Researcher: The target is a stage 0 sporulation protein A homolog from Fusibacter, and the site is an exposed strand edge with the helices and loops around it.

The target sequence is: MCINKKILIVDDESQIVGALKREIDWLKLPIEVTTTINPMYAMDLIEQNDFSMVICDQRMPSISGVEIIRFCKKRKPYIIRVLMSAHDDTDLLVHNFNQQNIDYFISKPWFRKDVHQIINRMLDNTL

The starting minibinder is: GKKMLIIFLRIKSKEAEEFVAKLIKKLKNKKKVKAEIEKTENEDGDVNVVITLYDDDDEEEEQ

The predicted pose of the binder on its target:
């Protein structure tokens, strides 16, 4: 098993996945970041790899972020599940809290420090 | 374990209070859900709101 933690970022907007990857890479922590703009490919990646965290945008063509997150929870429940959305939908938040679908939610746009906190929490949970 | 969700928001100052109030209102229909809220003003005029939601089954009953 690699000692690096692996993170998958799923968003159909290339600028978003690029920005998040750069922010995480900037921390210079033992983390490998994989990005995809194709949500169907994201499900293959989750099956084939040992990710510690998945960050997924809610609104994408064909498959919603919640659908990918539910797939992730069913197949590999140990993965930390993060949902991102530009749309502030309190019903979405309440539903996903009640169903225990997600561990974190991040709005779009976001503060860099909030991404850093989620990453640090991932690293700290091994203690 | 307990349910937990941490919500990280970057939101306009004028929208922050309404969003938080709406979320809390929807959660108060469930007696055992608690919310911890942190607000921080930033230099760019946006507000950082961090909300921790958790289900506290160990809450003391008052008589």
């Amino acid at each position: 098993m690699c000692i690096n933690k692996k993170i998958l970022i799923v968003d159909d907007e290339s600028q978003i996945v690029g920005a998040l990857k750069r922010e995480i890479d900037w921390l210079k922590l033992p983390i490998e970041v994989t990005t995809t703009i194709n949500p169907m490919y994201a499900m293959d990646l989750i099956e084939q790899n040992d990710f510690s965290m998945v960050i997924c945008d809610q609104r994408m063509p064909s498959i919603s972020g919640v659908e990918i997150i539910r797939f992730c929870k069913k197949r590999k429940p140990y993965i930390i599940r993060v949902l991102m959305s530009a749309h502030d939908d309190t019903d979405l938040l309440v539903h996903n809290f009640n169903q225990q679908n997600i561990d974190y939610f991040i709005s779009k746009p976001w503060f860099r420090k909030d991404v850093h906190q989620i990453i640090n929490r991932m690293l700290d949970n091994t203690l | 374990g307990k349910k937990m969700l941490i919500i990280f928001l970057r939101i306009k100052s004028k929208e922050a209070e309404e969003f938080v109030a709406k979320l809390i209102k929807k959660l108060k229909n469930k007696k055992k859900v608690k919310a911890e809220i942190e607000k921080t003003e930033n230099e760019d005029g946006d507000v950082n709101v961090v909300i921790t939601l958790y289900d506290d089954d160990d809450e003391e009953e008052e008589q």

How do they meet?

Modeller: Every structure and binding effect here comes from computation, not from measurement. The binder's first strand pairs with the target's backbone at Asp103, Phe105 and Ser107. On one side, the binder's helix lies against the target helix bearing Val94 and Phe97. On the other, its sheet reaches target Phe111, Lys113 and Asp114.

Researcher: With that as the working design, what does I7F/R10E/K22L/N48V do?

Modeller: It is expected to reduce affinity greatly, and no reliable complex emerges. Binder Arg10 originally lies along target Pro109, Trp110 and Phe111, while binder Asn48 hydrogen-bonds to target Lys113 and Asp114. Valine cannot make those side-chain bonds, but any of the four replacements could be responsible.

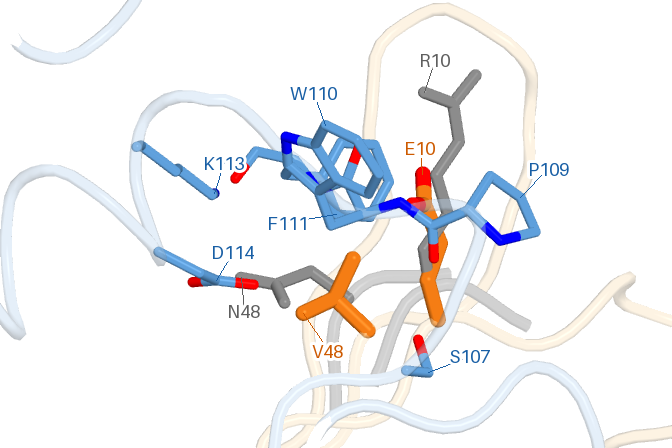
R10E/N48V overlaid on the earlier pose near target Trp110, Phe111 and Asp114, with old side chains gray, new ones orange and target residues blue. These views use one predicted model apiece and draw its polar contacts as dashes; the discussion ignores those that don't recur across predictions.

Researcher: What about L5E/I7E/L23V/K30R?

Modeller: The predicted effect is strongly negative, with no dependable binding geometry. In the working design, binder Leu5 and Ile7 cover a largely hydrophobic surface that includes target Leu93, Phe97 and Phe105. Burying glutamates there would probably be costly, though the trial does not isolate them.

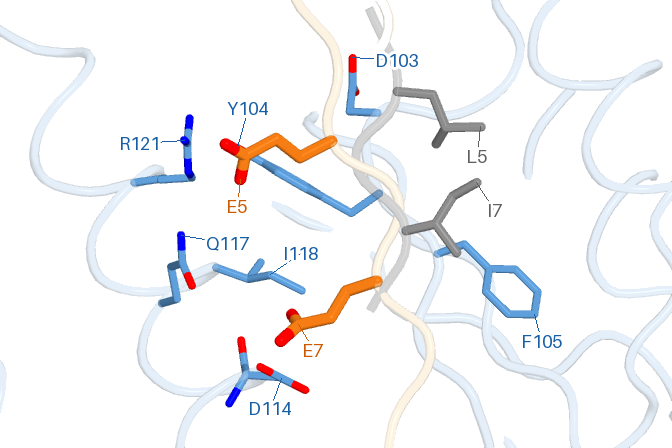
L5E/I7E overlaid on the earlier pose, with target Asp103, Tyr104 and Phe105.

Researcher: And K3Q/F8H/F19R/K26Y?

Modeller: This set is expected to reduce affinity sharply. Binder Phe8 normally rests against target Tyr104 and Ile118, and binder Lys26 forms a salt bridge with target Asp91. The replacements make the first more polar and remove the second's charge, but the new placement is too uncertain to interpret.

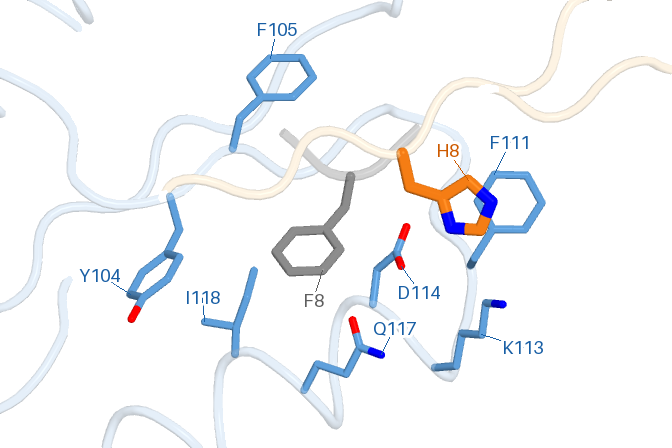
F8H among target Tyr104, Asp114, Gln117 and Ile118.

Researcher: How does L9H/K30Q/N48F fare?

Modeller: Its predicted effect is large and negative. Binder Leu9 touches target Phe105, whereas the histidine hydrogen-bonds to target Asp114 and the backbone of Pro109 and Trp110. Binder Gln30 bonds to target Asn98. However, binder Phe48 lacks the asparagine's bonds, and binder Arg10 loses its backbone bond to target Ser107. New polar contacts apparently do not make up for those losses.

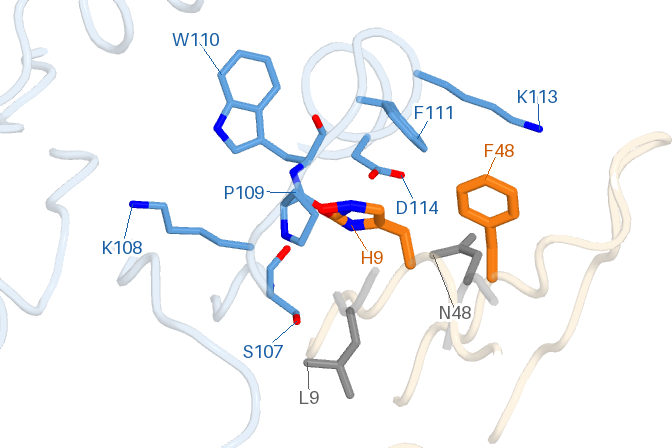
L9H/N48F beside target Pro109, Trp110, Phe111 and Asp114.

Researcher: What follows from I6Y/K22L/L23N/D44V?

Modeller: A strongly negative predicted effect, and the binder has no clear position. Binder Ile6 ordinarily pairs with the backbone of target Asp103 and Phe105, and binder Leu23 meets target Thr90. A bulkier strand residue or a more polar helix face might upset that fit.

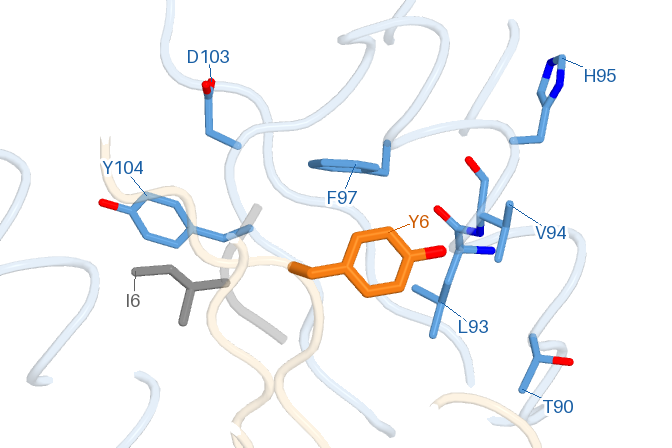
I6Y overlaid on the earlier pose, with target Phe97, Asp103 and Tyr104.

Researcher: What happens with M4Y/L5Y/F19H/N48Y?

Modeller: Together they are expected to reduce affinity severely, leaving no trustworthy arrangement. Binder Leu5 fits among target Phe97, Ile102 and Tyr104, and neighbouring binder Met4 grazes the same patch. Two tyrosines may crowd it, although the other replacements could also matter.

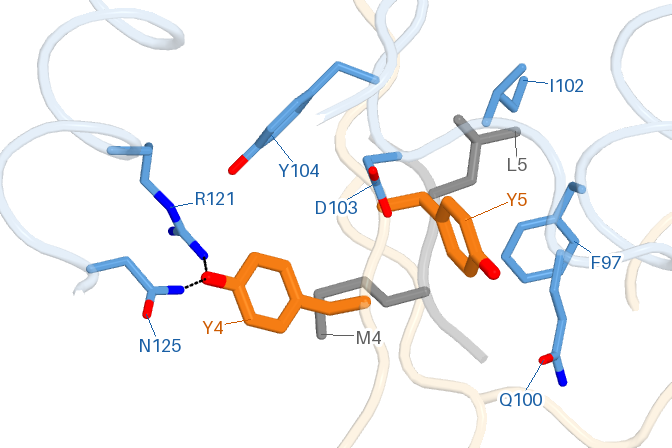
M4Y/L5Y near target Phe97, Ile102 and Tyr104.

Researcher: And K3H/L53H/D55E?

Modeller: The predicted effect is heavily negative. Binder His3 gives up the lysine's hydrogen bond to the backbone of target Asn98. Binder His53 still meets target Phe97, and binder Glu55 gains a bond to target Gln100. Farther away, binder Phe19 and Lys22 lose contact with target Thr90, suggesting that the helix sits differently.

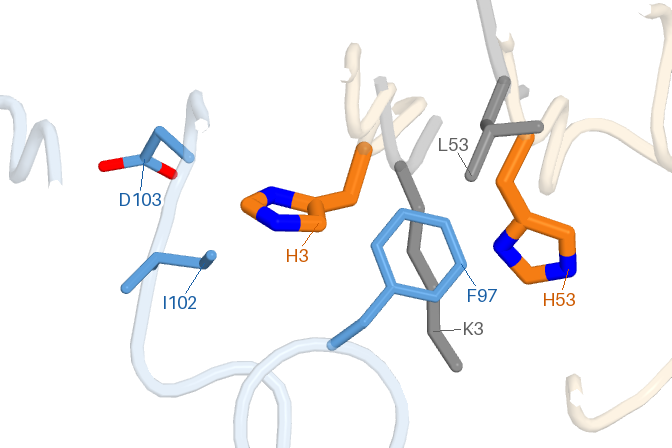
K3H/L53H near target Phe97, Ile102 and Asp103, with the old binder overlaid on the new pose.

Researcher: What does K2D/R10P/D46N/L53M do?

Modeller: It is expected to reduce affinity substantially. Binder Pro10 touches target Ser107 and Phe111 but loses the arginine's hydrogen bonds to target Ser107 and Trp110. Proline has no backbone amide hydrogen and suits strand pairing poorly, making it a plausible cause. Binder Met53 keeps the contact with target Phe97.

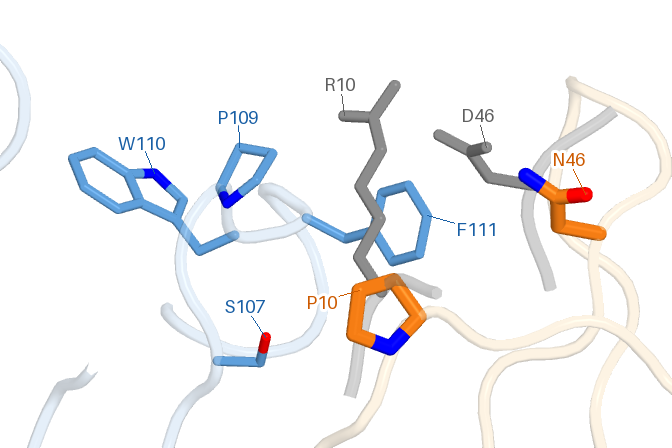
R10P/D46N with target Ser107, Pro109, Trp110 and Phe111.

Researcher: How about M4L/V20T/N48R?

Modeller: This is expected to enhance affinity, and it becomes the working design. Where binder Asn48 hydrogen-bonds to target Lys113 and Asp114, arginine forms a salt bridge with Asp114 and reaches target Gln117 with a hydrogen bond. That may outweigh its closeness to the positive Lys113. Binder Leu4 also settles against target Phe97, while binder Thr20 makes no lasting contact. The credit belongs to the set.

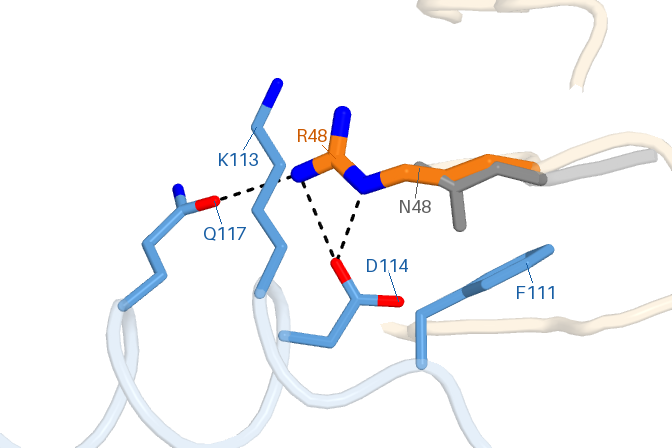
N48R with target Phe111, Lys113, Asp114 and Gln117.

Researcher: From there, what does F8H/R10H/K26N do?

Modeller: The predicted effect is strongly negative. Both histidines preserve the strand pairing, but binder His8 loses target Tyr104 while bonding to target Asp114, and binder His10 loses target Trp110. Binder Asn26 cannot keep the salt bridge to target Asp91. Backbone pairing alone therefore seems insufficient.

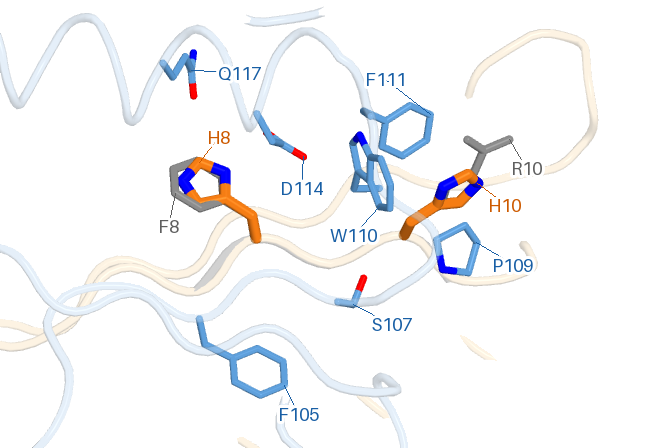
F8H/R10H along target Phe105, Ser107, Trp110 and Asp114.

Researcher: And R10Y/F19Y/K26P?

Modeller: These replacements are expected to reduce affinity greatly. Binder Tyr10 still covers the target loop but lacks the arginine's bond to the backbone of target Trp110. Binder Pro26 removes the salt bridge to target Asp91 and may distort its own helix. Binder Tyr19 trades target His87 for Thr90.

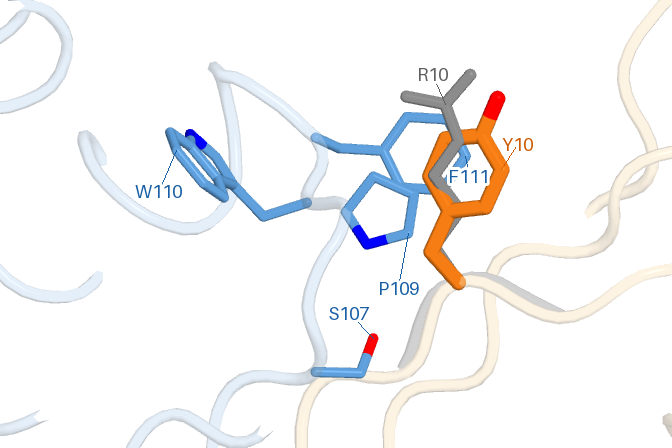
R10Y beside target Ser107, Pro109, Trp110 and Phe111.

Researcher: What comes of L5V/R10I/F19N/L27S?

Modeller: A large negative effect is predicted, without a credible bound structure. In the working design, binder Leu5 and Leu27 both touch target Phe97, and Leu27 also meets target Val94. Smaller side chains probably cover that patch less well, and isoleucine cannot supply binder Arg10's side-chain hydrogen bond.

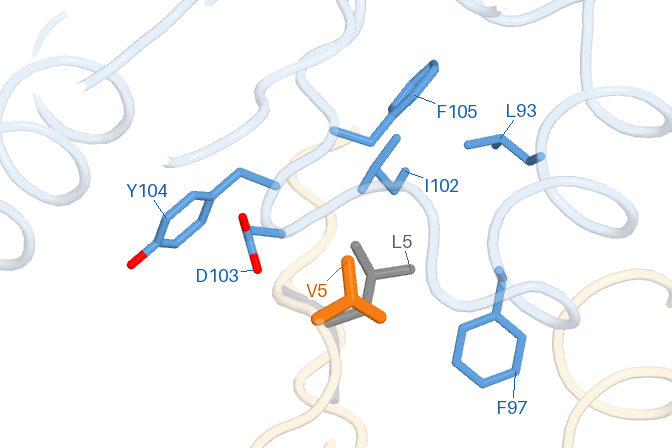
L5V among target Leu93, Phe97, Ile102 and Tyr104.

Researcher: What about I7R/K31R/N42M?

Modeller: It is expected to reduce affinity sharply, and the binder's placement becomes uncertain. Binder Ile7 sits against target Leu93 and Phe105, an unlikely home for a charge. Both charged replacements there, glutamate and now arginine, accompany large predicted losses, though neither comes alone.

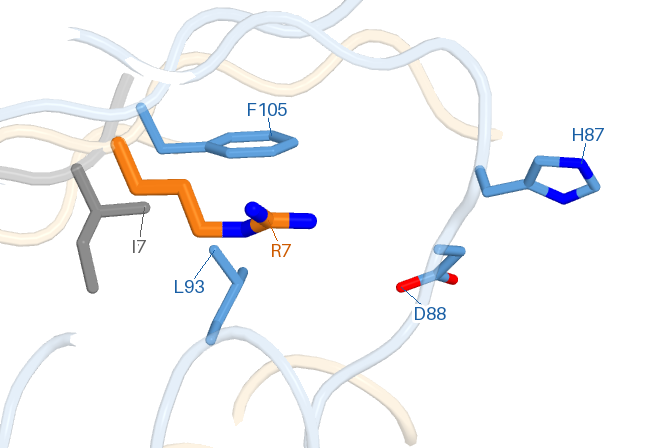
I7R with target His87, Asp88, Leu93 and Phe105.

Researcher: And K30V/T40E/N42M/D46T?

Modeller: The predicted effect is positive, so all four enter the working design. Binder Lys30 only brushes target Asn98, whereas valine nestles against target Val94, Phe97 and Asn98. Binder Glu40 adds a salt bridge to target Lys113 where threonine has no stable contact. Either gain could explain the result. Binder Met42 and Thr46 meet target Phe111 much as their predecessors do, and Met42's presence here suggests it is not the main problem in the previous trial.

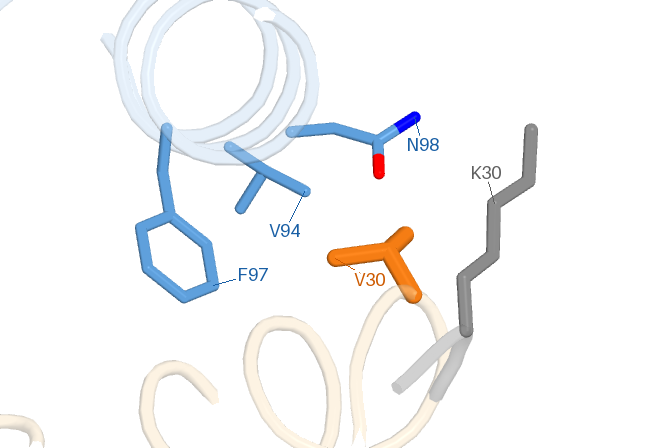
K30V beside target Val94, Phe97 and Asn98.

Researcher: How does E18G/F19H/L53V compare?

Modeller: Predicted affinity is essentially unchanged, and the working design stays. Binder His19 keeps the phenylalanine's contacts with target His87 and Asp88 and adds a bond to the His87 backbone. Binder Val53 still reaches target Phe97, and binder position 18 remains off the interface. The extra bond brings no evident net gain in this combination.

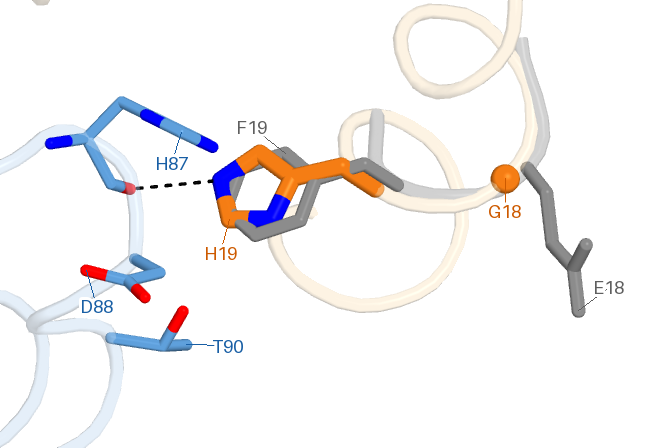
E18G/F19H with target His87, Asp88 and Thr90.

Researcher: What does R10P/K26A/L27F do?

Modeller: The predicted effect is severely negative. Binder Pro10 again forfeits the bonds to target Ser107 and Trp110, and binder Ala26 drops the salt bridge to target Asp91. Binder Phe27 gains target Leu93, but binder Leu9, Ile11 and Phe19 all lose target His87. The added hydrophobic contact apparently cannot compensate.

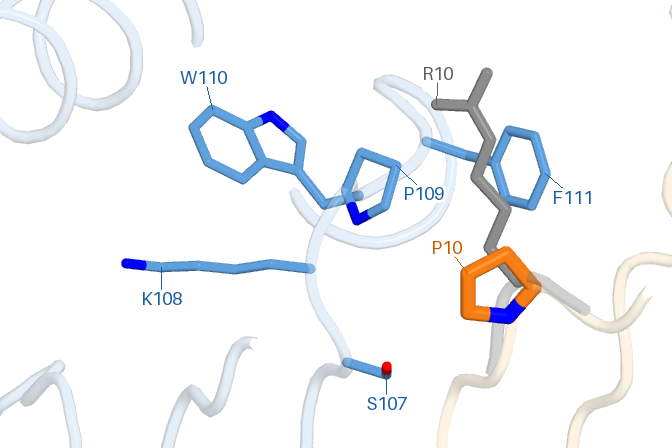
R10P near target Ser107, Pro109, Trp110 and Phe111.

Researcher: And F8Y/E18A/F19H/K22E?

Modeller: The predicted effect is neutral, so these are not carried forward. Unlike histidine, tyrosine at binder position 8 keeps all the phenylalanine's contacts, including target Tyr104. It bonds to target Gln117 as binder Arg48 loses its own bond there, perhaps an even exchange. Binder His19 behaves as before, and binder positions 18 and 22 make no persistent contact.

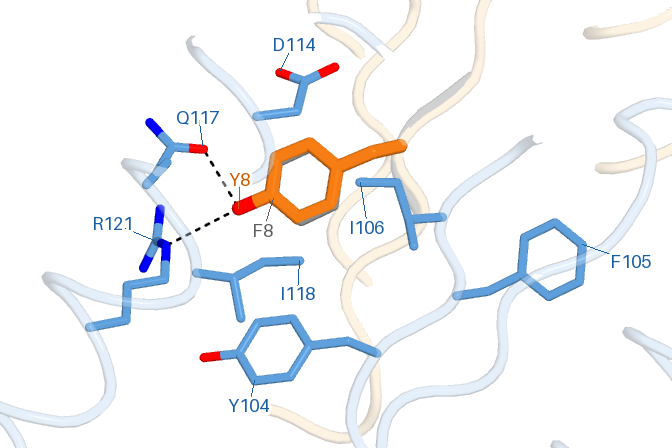
F8Y among target Tyr104, Ile106, Gln117 and Ile118.

Researcher: Which design is best overall?

Modeller: The one carrying M4L/V20T/K30V/T40E/N42M/D46T/N48R. These replacements are expected to enhance affinity over the start, and the interface is modelled with confidence.

Its sequence is: GKKLLIIFLRIKSKEAEEFTAKLIKKLKNVKKVKAEIEKEEMEDGTVRVVITLYDDDDEEEEQ

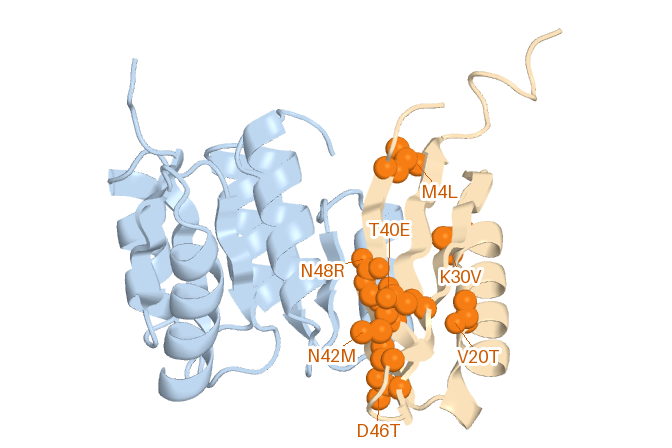
The whole final complex, with the target pale blue, the binder pale orange and side chains that differ from the start as orange spheres.

Researcher: What does this target want from a binder?

Modeller: The predictions favor a strand paired with target Asp103, Phe105 and Ser107, with aliphatic side chains at binder positions 5, 7 and 9. They favor phenylalanine or tyrosine at binder position 8, and arginine at 10 to engage the target's Trp110 loop. On the binder's helix, hydrophobic residues at 27 and 30 suit target Val94 and Phe97, and lysine at 26 suits target Asp91. Across the sheet, binder Arg48 and Glu40 complement target Asp114 and Lys113. Binder position 19 appears to accept phenylalanine or histidine, and 53 leucine or valine.

Because the replacements come in groups, these preferences are inferences. On that footing, the predictions argue against charge at binder positions 5 and 7, proline in the pairing strand, and giving up strand pairing or hydrophobic cover for extra side-chain hydrogen bonds.